# Side-chain choices in a minibinder against a Bacillales carrier domain

The target is a carrier domain-containing protein from Bacillales, and the sequence here may represent just one domain of it.

Target sequence: MREKLLELVLKTIDEFNIAYQQKLPLEKGEETPLYGKDGVVDSLGLVSLIVMIEQAIEDEWEVSLILADERALSQKTSPFLNVSLLVNYINSLMDEEIPVWTDRSL

The site spans helices and loops, mixing hydrophobic side chains with polar and acidic ones. Facing it is a helical minibinder of 90 residues.

Starting binder sequence: SMEEKKAELVREKLKILVEMLEAAEETPASFDELAEKYLKKIRAKIKEILPGESEAEIQRILSFLRALMRGLVETGPSRWKDFIKEDLAD

In silico complex, binder last:
């Protein structure tokens, strides 16, 4: 399921680049910087991207996941720094919301 | 510089989005009425900060922001308000 999350997030970033005329460097895959010192997006871009990802997750798995948490921005290790950290964070939240999310040995 | 003006505009857009979210919590106005009011404020800020911006580009910006506003209101105005305020404090 993490692979499907990664694919969804990268697709959403591609759509975001078009909509916001941004050039997030998708060729870096999971290492793509997002928000913060080495990040490419500003605060409006981050909010927009998070909204798009929350909606994409709901469309795909019918889960109303909350990624936008004010405390996440105040953490020293933000899940919004790059794609890898964001996907790991989403994966952990989905594991709590869907009982068999990470148990994909089926 | 142009980069400084764009950064200023981002901060003004975020402040106006917070105002819109506060209004969405306080009154049962329709989304269309809410969006019209606050998009008008953003349009004025664009013209003030980037006076050379074309009307076509302004409309593209407002169209995108309208879609964003709908997402913010539909997914939880209270939490987005807090999230954006925390980001602005930095």
């Amino acid at each position: 399921m993490r692979e499907k999350l990664l694919e969804l997030v990268l697709k959403t970033i591609d759509e975001f680049n078009i909509a916001y005329q941004q050039k997030l460097p998708l060729e870096k895959g999971e290492e793509t910087p997002l928000y913060g010192k080495d990040g490419v997006v500003d605060s409006l871009g981050l909010v927009s991207l998070i909204v798009m990802i929350e909606q994409a997750i709901e469309d795909e798995w019918e889960v109303s996941l909350i990624l936008a948490d004010e405390r996440a921005l105040s953490q020293k290790t933000s899940p919004f720094l790059n794609v890898s950290l964001l996907v790991n964070y989403i994966n952990s939240l989905m594991d709590e919301e869907i009982p068999v999310w990470t148990d994909r040995s089926l | 510089s142009m980069e400084e003006k764009k950064a200023e505009l981002v901060r003004e857009k975020l402040k106006i989005l917070v105002e819109m979210l506060e209004a969405a919590e306080e009154t049962p106005a329709s989304f269309d009425e809410l969006a019209e009011k606050y998009l008008k404020k953003i349009r004025a800020k664009i013209k003030e900060i980037l006076p050379g911006e074309s009307e076509a580009e302004i409309q593209r910006i407002l169209s995108f922001l309208r879609a964003l506003m709908r997402g913010l209101v539909e997914t939880g105005p209270s939490r987005w308000k807090d999230f954006i305020k925390e980001d602005l404090a930095d």

All structures and binding effects described here come from computation rather than experiment. Each mutant is made from, and compared with, the template, meaning the best design so far. Residues belong to the binder unless marked as the target's.

## Around target E54 and L44

What does R79N do in helix 4?

Result: Computed binding goes down sharply. R79 forms a salt bridge with target E54 and lies against target I66, whereas the mutant cannot be placed reliably on the target. Asparagine is short and neutral, so it probably supplies neither the reach nor the charge needed.

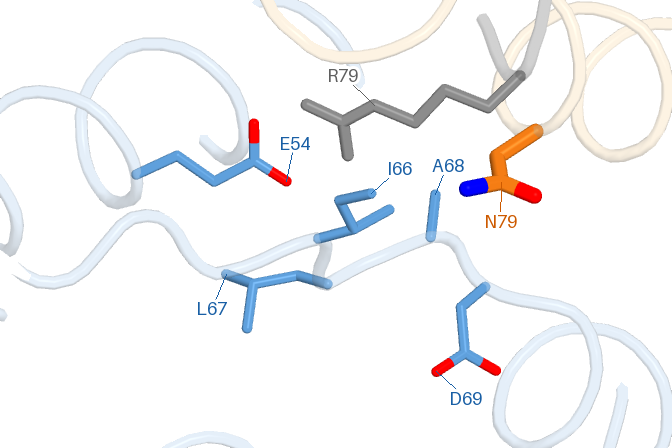
R79N near target E54 and I66, with the old side chain gray, the new one orange and target residues blue. In every panel, a dashed line is a polar contact in that particular model; some don't hold up in repeat predictions, and the text doesn't count them.

How does K13L, in helix 1, compare with the template?

Result: It is far inferior by the score. K13 only grazes target L44, and leucine might seem a better partner there, yet the mutant yields no dependable model of the complex. That faint contact does not explain so large a loss.

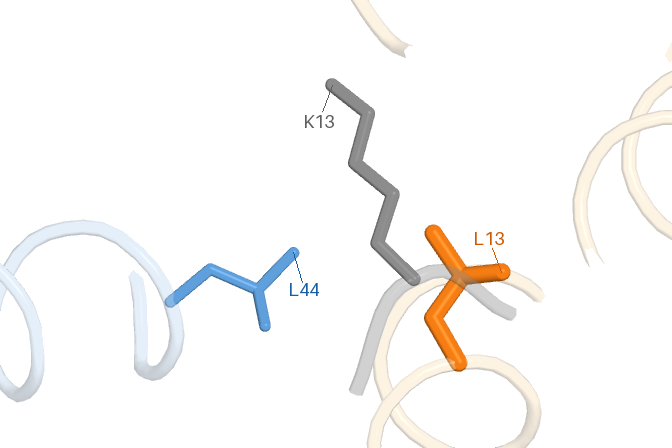
K13L beside target L44.

What happens with F64N/D82K, which alters helices 3 and 4?

Result: Predicted binding is much stronger, and this mutant becomes the template. F64 rests on target Y20 and S48; N64 keeps the tyrosine contact and hydrogen-bonds to the backbone of target A19. D82 holds a negative charge close to target E70, a likely repulsion that K82 removes while hardly touching that glutamate.

Elsewhere, K13 settles against target L44, R60 hydrogen-bonds to target Q21, and R79 bonds to the backbone of target A68. F83 loses contact with target D69, as does E86 with target E70. Neither mutation is tested alone, so the credit cannot be divided.

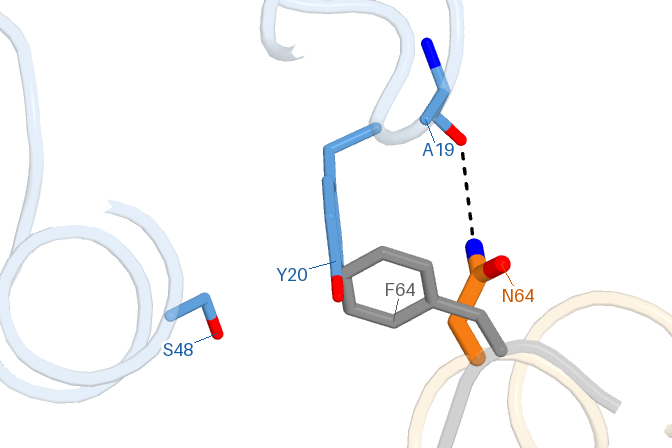
F64N with target A19, Y20 and S48.

What is the effect of T75W in helix 3?

Result: The mutation is predicted to be severely damaging. T75 just brushes target E54, and with tryptophan no convincing bound arrangement emerges. There may be too little room for the large ring.

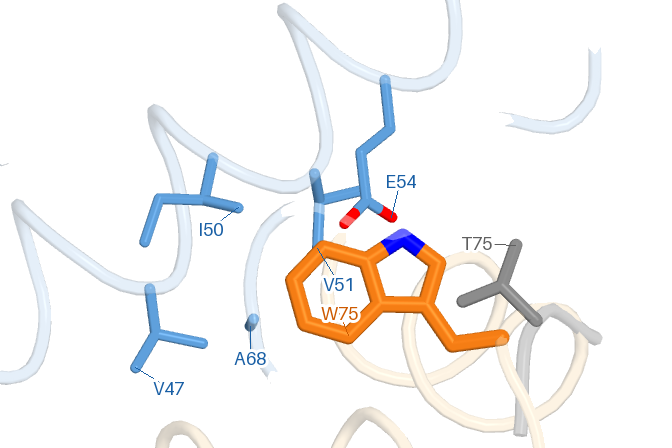
T75W laid onto the template's pose, near target V47, I50, V51, E54 and A68.

Does L65M, also in helix 3, change anything?

Result: Predicted affinity is about the same, and the template keeps L65. Leucine nestles against target L44, while methionine makes only slight contact. A different hydrophobic side chain apparently serves even with a looser fit.

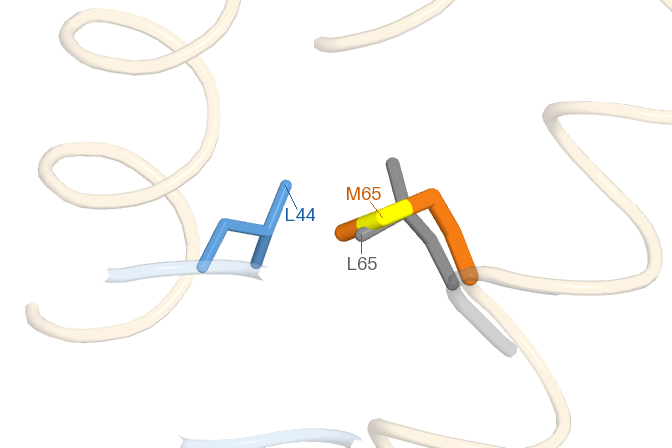
L65M beside target L44.

## The hydrophobic face and its borders

How does W80Y fare in helix 4?

Result: Predicted binding is much weaker. W80 covers target V47, I50, V51 and A68. Tyrosine adds a hydrogen bond to target E54 but retains only target V51 and A68 from that patch. K82 gains contact with target E70, and R79 loses its bond to the backbone of target A68. The new polar interaction seems a poor exchange for tryptophan's broad surface.

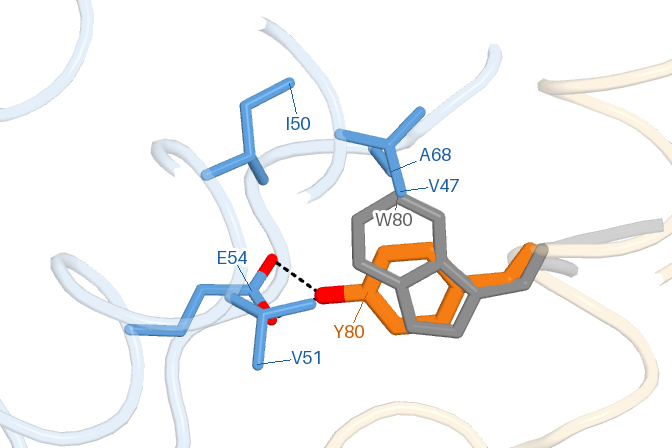
W80Y among target V47, I50, V51, E54 and A68.

What follows from adding a hydroxyl group in helix 4 with F83Y?

Result: Computed binding goes down steeply. F83 sits among target I50, A68, L73 and F80, and the tyrosine mutant has no trustworthy docked structure. These nonpolar surroundings probably lack the space or the hydrogen-bond partner that a hydroxyl requires.

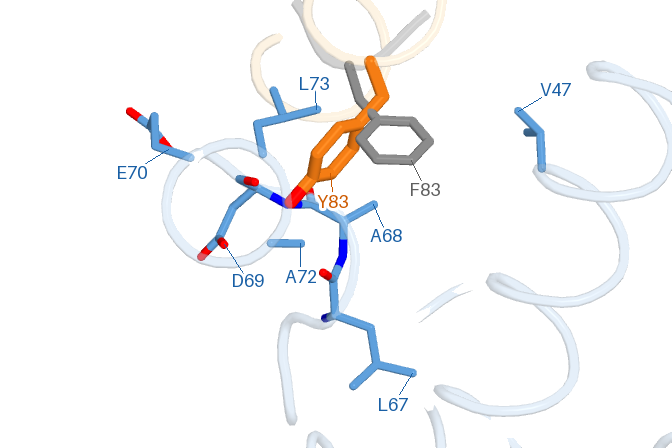
F83Y laid onto the template's pose, with target residues including V47, A68 and L73.

Where does E86A, farther along helix 4, rank?

Result: It is superior by the score and is carried forward. E86 leans on target L73, which alanine scarcely reaches, so the contacts do not explain the gain. Removing a negative charge near an acidic target surface is one possible reason.

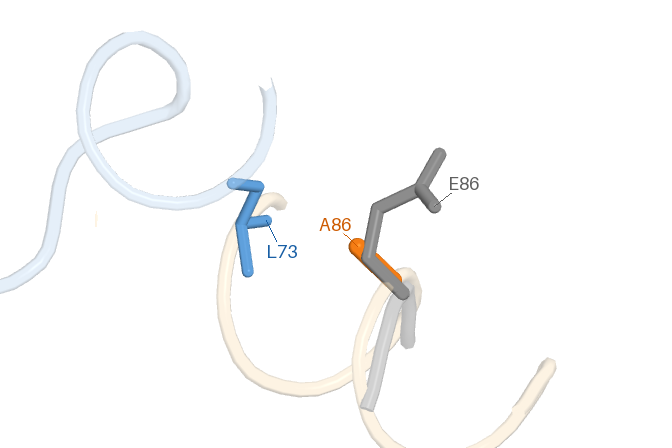
E86A beside target L73.

What does L14S do in helix 1?

Result: Predicted affinity is far lower. L14 fits against target S43 and L44, but serine only skims them. L65, L68 and F83 also lose contact with target L44, V51 and L46, respectively. A new contact between L17 and target L44 and a hydrogen bond from N64 to target Q21 do not compensate. Leucine's bulk may help seat the wider interface.

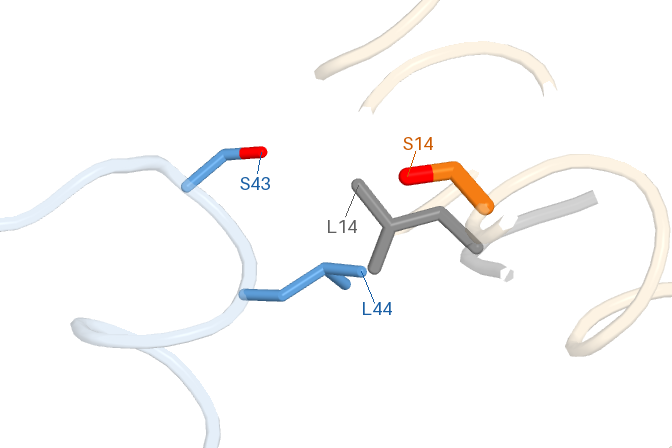
L14S with target S43 and L44.

How does the design respond to L68V in helix 3?

Result: The mutation is predicted to be tolerated, with no clear change, and L68 stays. Leucine meets target V47, S48 and V51, while valine meets target Y20 and S48. The two sets of contacts appear to be of similar value.

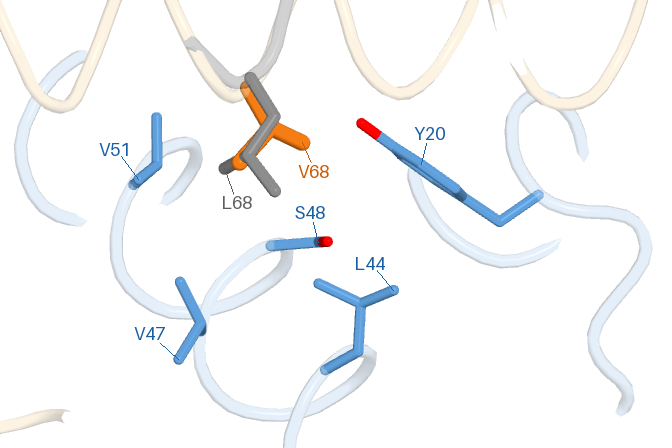
L68V among target Y20, L44, V47, S48 and V51.

What happens when position 65 takes a charge, in L65E?

Result: This mutant is far inferior by the score. Contact with target L44 becomes marginal, and L14 loses its contact with target S43. Methionine loosens the fit at position 65 without penalty, so the likelier cause is a carboxylate in a hydrophobic setting.

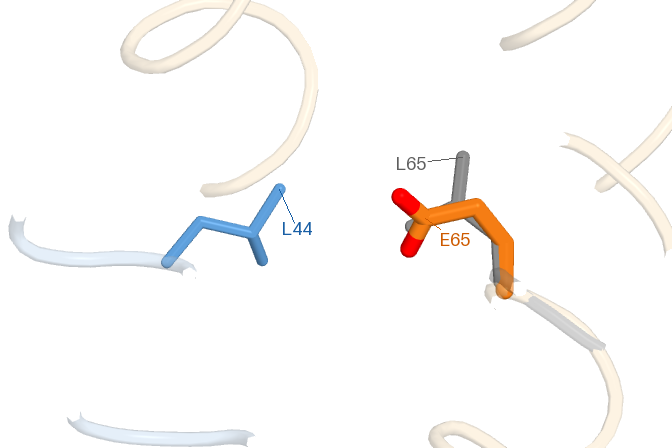
L65E beside target L44.

## Helix 4 and the binder's tail

Does D90Q, in the terminal loop, make a difference?

Result: Computed binding goes up, and Q90 joins the template. D90 has no consistent partner, whereas glutamine hydrogen-bonds to the backbone of target L73. K82 also comes against target E70. Longer reach, a hydrogen-bond donor and the loss of a negative charge could all contribute.

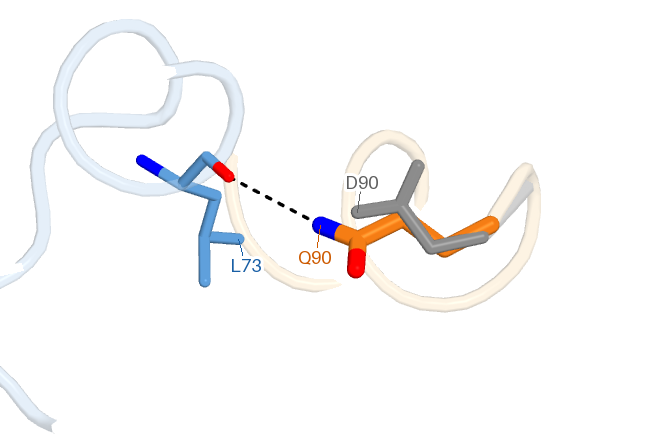
D90Q beside target L73.

How does W80Y fare now that the template carries E86A/D90Q?

Result: Predicted binding is weaker, though the loss is smaller than before. This time tyrosine keeps tryptophan's contacts with target V47, I50, V51 and A68 while hydrogen-bonding to target E54. R60 loses its bond to target Q21. Even with the same neighbors, the smaller ring probably fills the space less well.

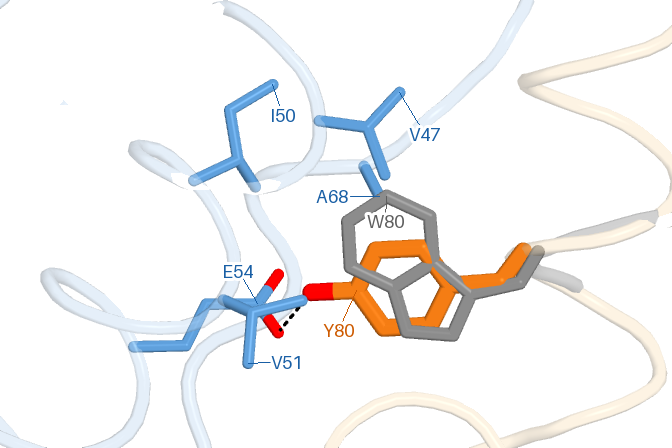
W80Y with target V47, I50, V51, E54 and A68.

What comes of exchanging one positive side chain for another in R79K?

Result: Predicted affinity is lower. Lysine preserves the salt bridge to target E54 and the contact with target I66, and L72 gains contact with target V51. These contacts do not account for the drop. Taken with R79N, it suggests that arginine's length and flat guanidinium group matter as well as its charge.

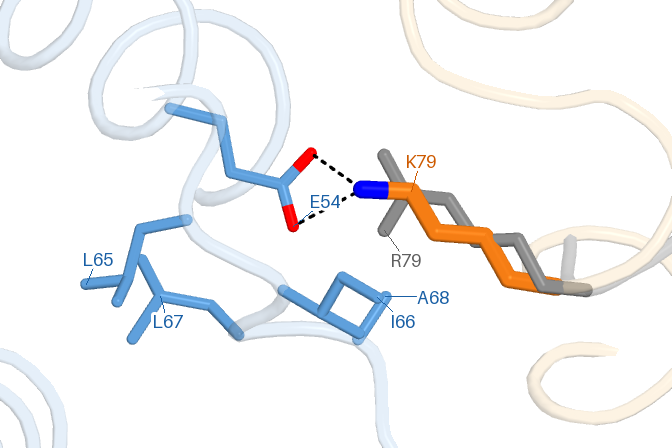
R79K with target residues including E54 and I66.

## Around target Y35, Q21 and E54

What is the combined effect of F83L/D87N in helix 4?

Result: The pair is predicted to be highly damaging. F83 reaches target L46, V47, I50, A68, D69, L73 and F80, while leucine keeps only target A68. D87 hydrogen-bonds to target Y35 and S43, but asparagine merely grazes the serine.

V10, L65 and L68 also lose contact with target D42, L44 and V47, respectively, although R79 bonds to the backbone of target A68. An underfilled pocket at position 83 is a plausible cause, but neither mutation is isolated.

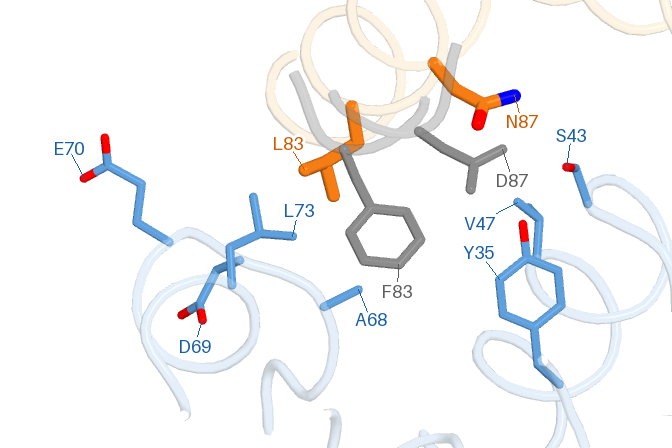
F83L/D87N with target residues including Y35, S43, A68 and L73.

How does D87Y compare with the template?

Result: Computed binding goes down. Tyrosine trades aspartate's hydrogen bonds to target Y35 and S43 for packing against target Y35, L46, L73 and F80 and a bond to target S78. L88 gains contact with target Y35 and S43, and R79 bonds to the backbone of target A68. However, R60 loses its bond to target Q21, and K82 and F83 separate from target E70 and D69, respectively. Accommodating the ring may disturb the fit elsewhere.

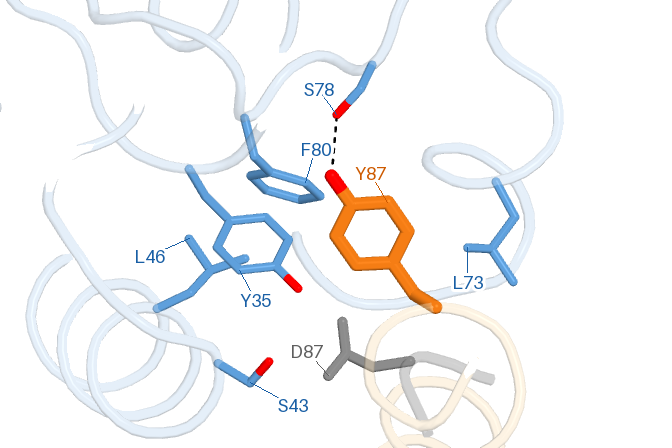
D87Y among target Y35, S43, L46, L73, S78 and F80.

What does R60L/A67I do in helix 3?

Result: Predicted binding is essentially unchanged, and the pair is not adopted. L60 gives up arginine's hydrogen bond and close contact with target Q21, while position 67 has no lasting target contact in either form. That bond appears dispensable, at least alongside A67I.

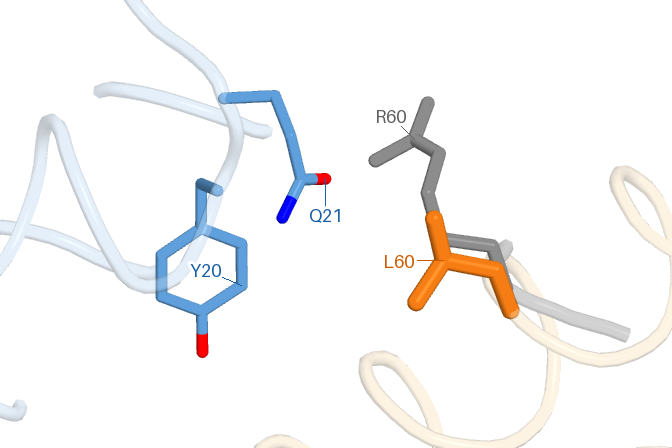
R60L near target Y20 and Q21.

What happens when position 87 becomes aliphatic, in D87L?

Result: The mutation is predicted to be advantageous and enters the template. Leucine replaces the hydrogen bonds to target Y35 and S43 with close packing against target Y35, S43 and L73. Q90 also gains a hydrogen bond to target Y35. Given the D87Y outcome, a medium-sized nonpolar side chain seems to fit better than a large ring.

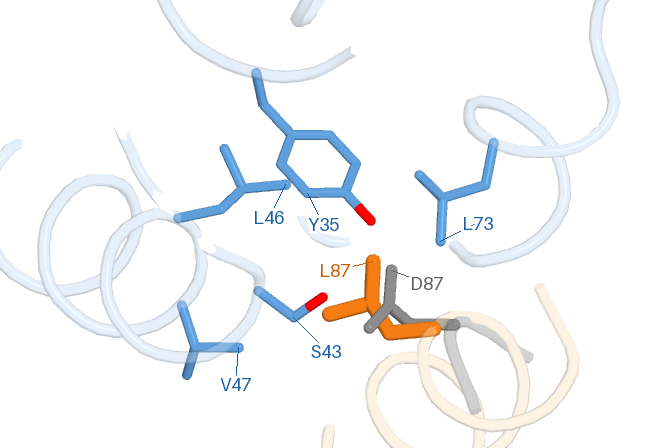
D87L among target Y35, S43, L46, V47 and L73.

Where does T75N, in helix 3, rank?

Result: It is about level by the score, so T75 remains. The faint contact with target E54 disappears, as does the contact between F83 and target V47. Alongside T75W, this suggests that modest size matters more here than touching the target.

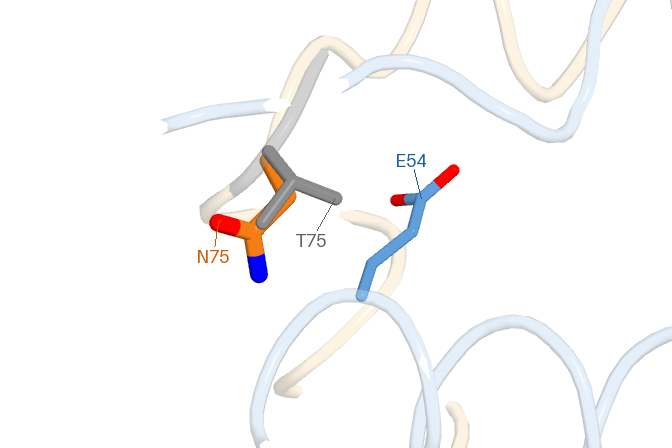
T75N near target E54.

## The whole interface

The best design of the series carries F64N/D82K/E86A/D87L/D90Q. Its predicted binding is much stronger than that of the starting design, and its interface is modelled with confidence.

Final binder sequence: SMEEKKAELVREKLKILVEMLEAAEETPASFDELAEKYLKKIRAKIKEILPGESEAEIQRILSNLRALMRGLVETGPSRWKKFIKALLAQ

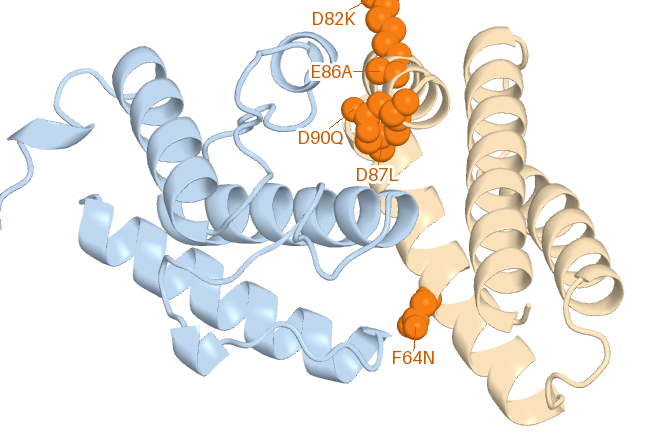
The final complex, with the target pale blue, the binder pale orange and side chains that differ from the start as orange spheres.

The predictions favor an aromatic core on helix 4, with W80 covering target V47, I50, V51 and A68, and F83 extending to target L73 and F80. Beside it, they prefer arginine at position 79, facing target E54, and leucine at 87, against target Y35 and L73. Target L44 is best met by hydrophobic side chains: leucine at 14, and leucine or methionine at 65. Position 68 accepts leucine or valine.

Around this core, the predictions favor fewer acidic side chains and well-placed amides: alanine at 86, glutamine at 90, and N64 together with K82. They argue against tyrosine at 80, 83 or 87, the F83L/D87N pair, asparagine or lysine at 79, serine at 14, glutamate at 65, tryptophan at 75 and leucine at 13. An added hydrogen bond or a wider spread of contacts does not by itself raise predicted affinity; the side chain's size and polarity also appear to matter.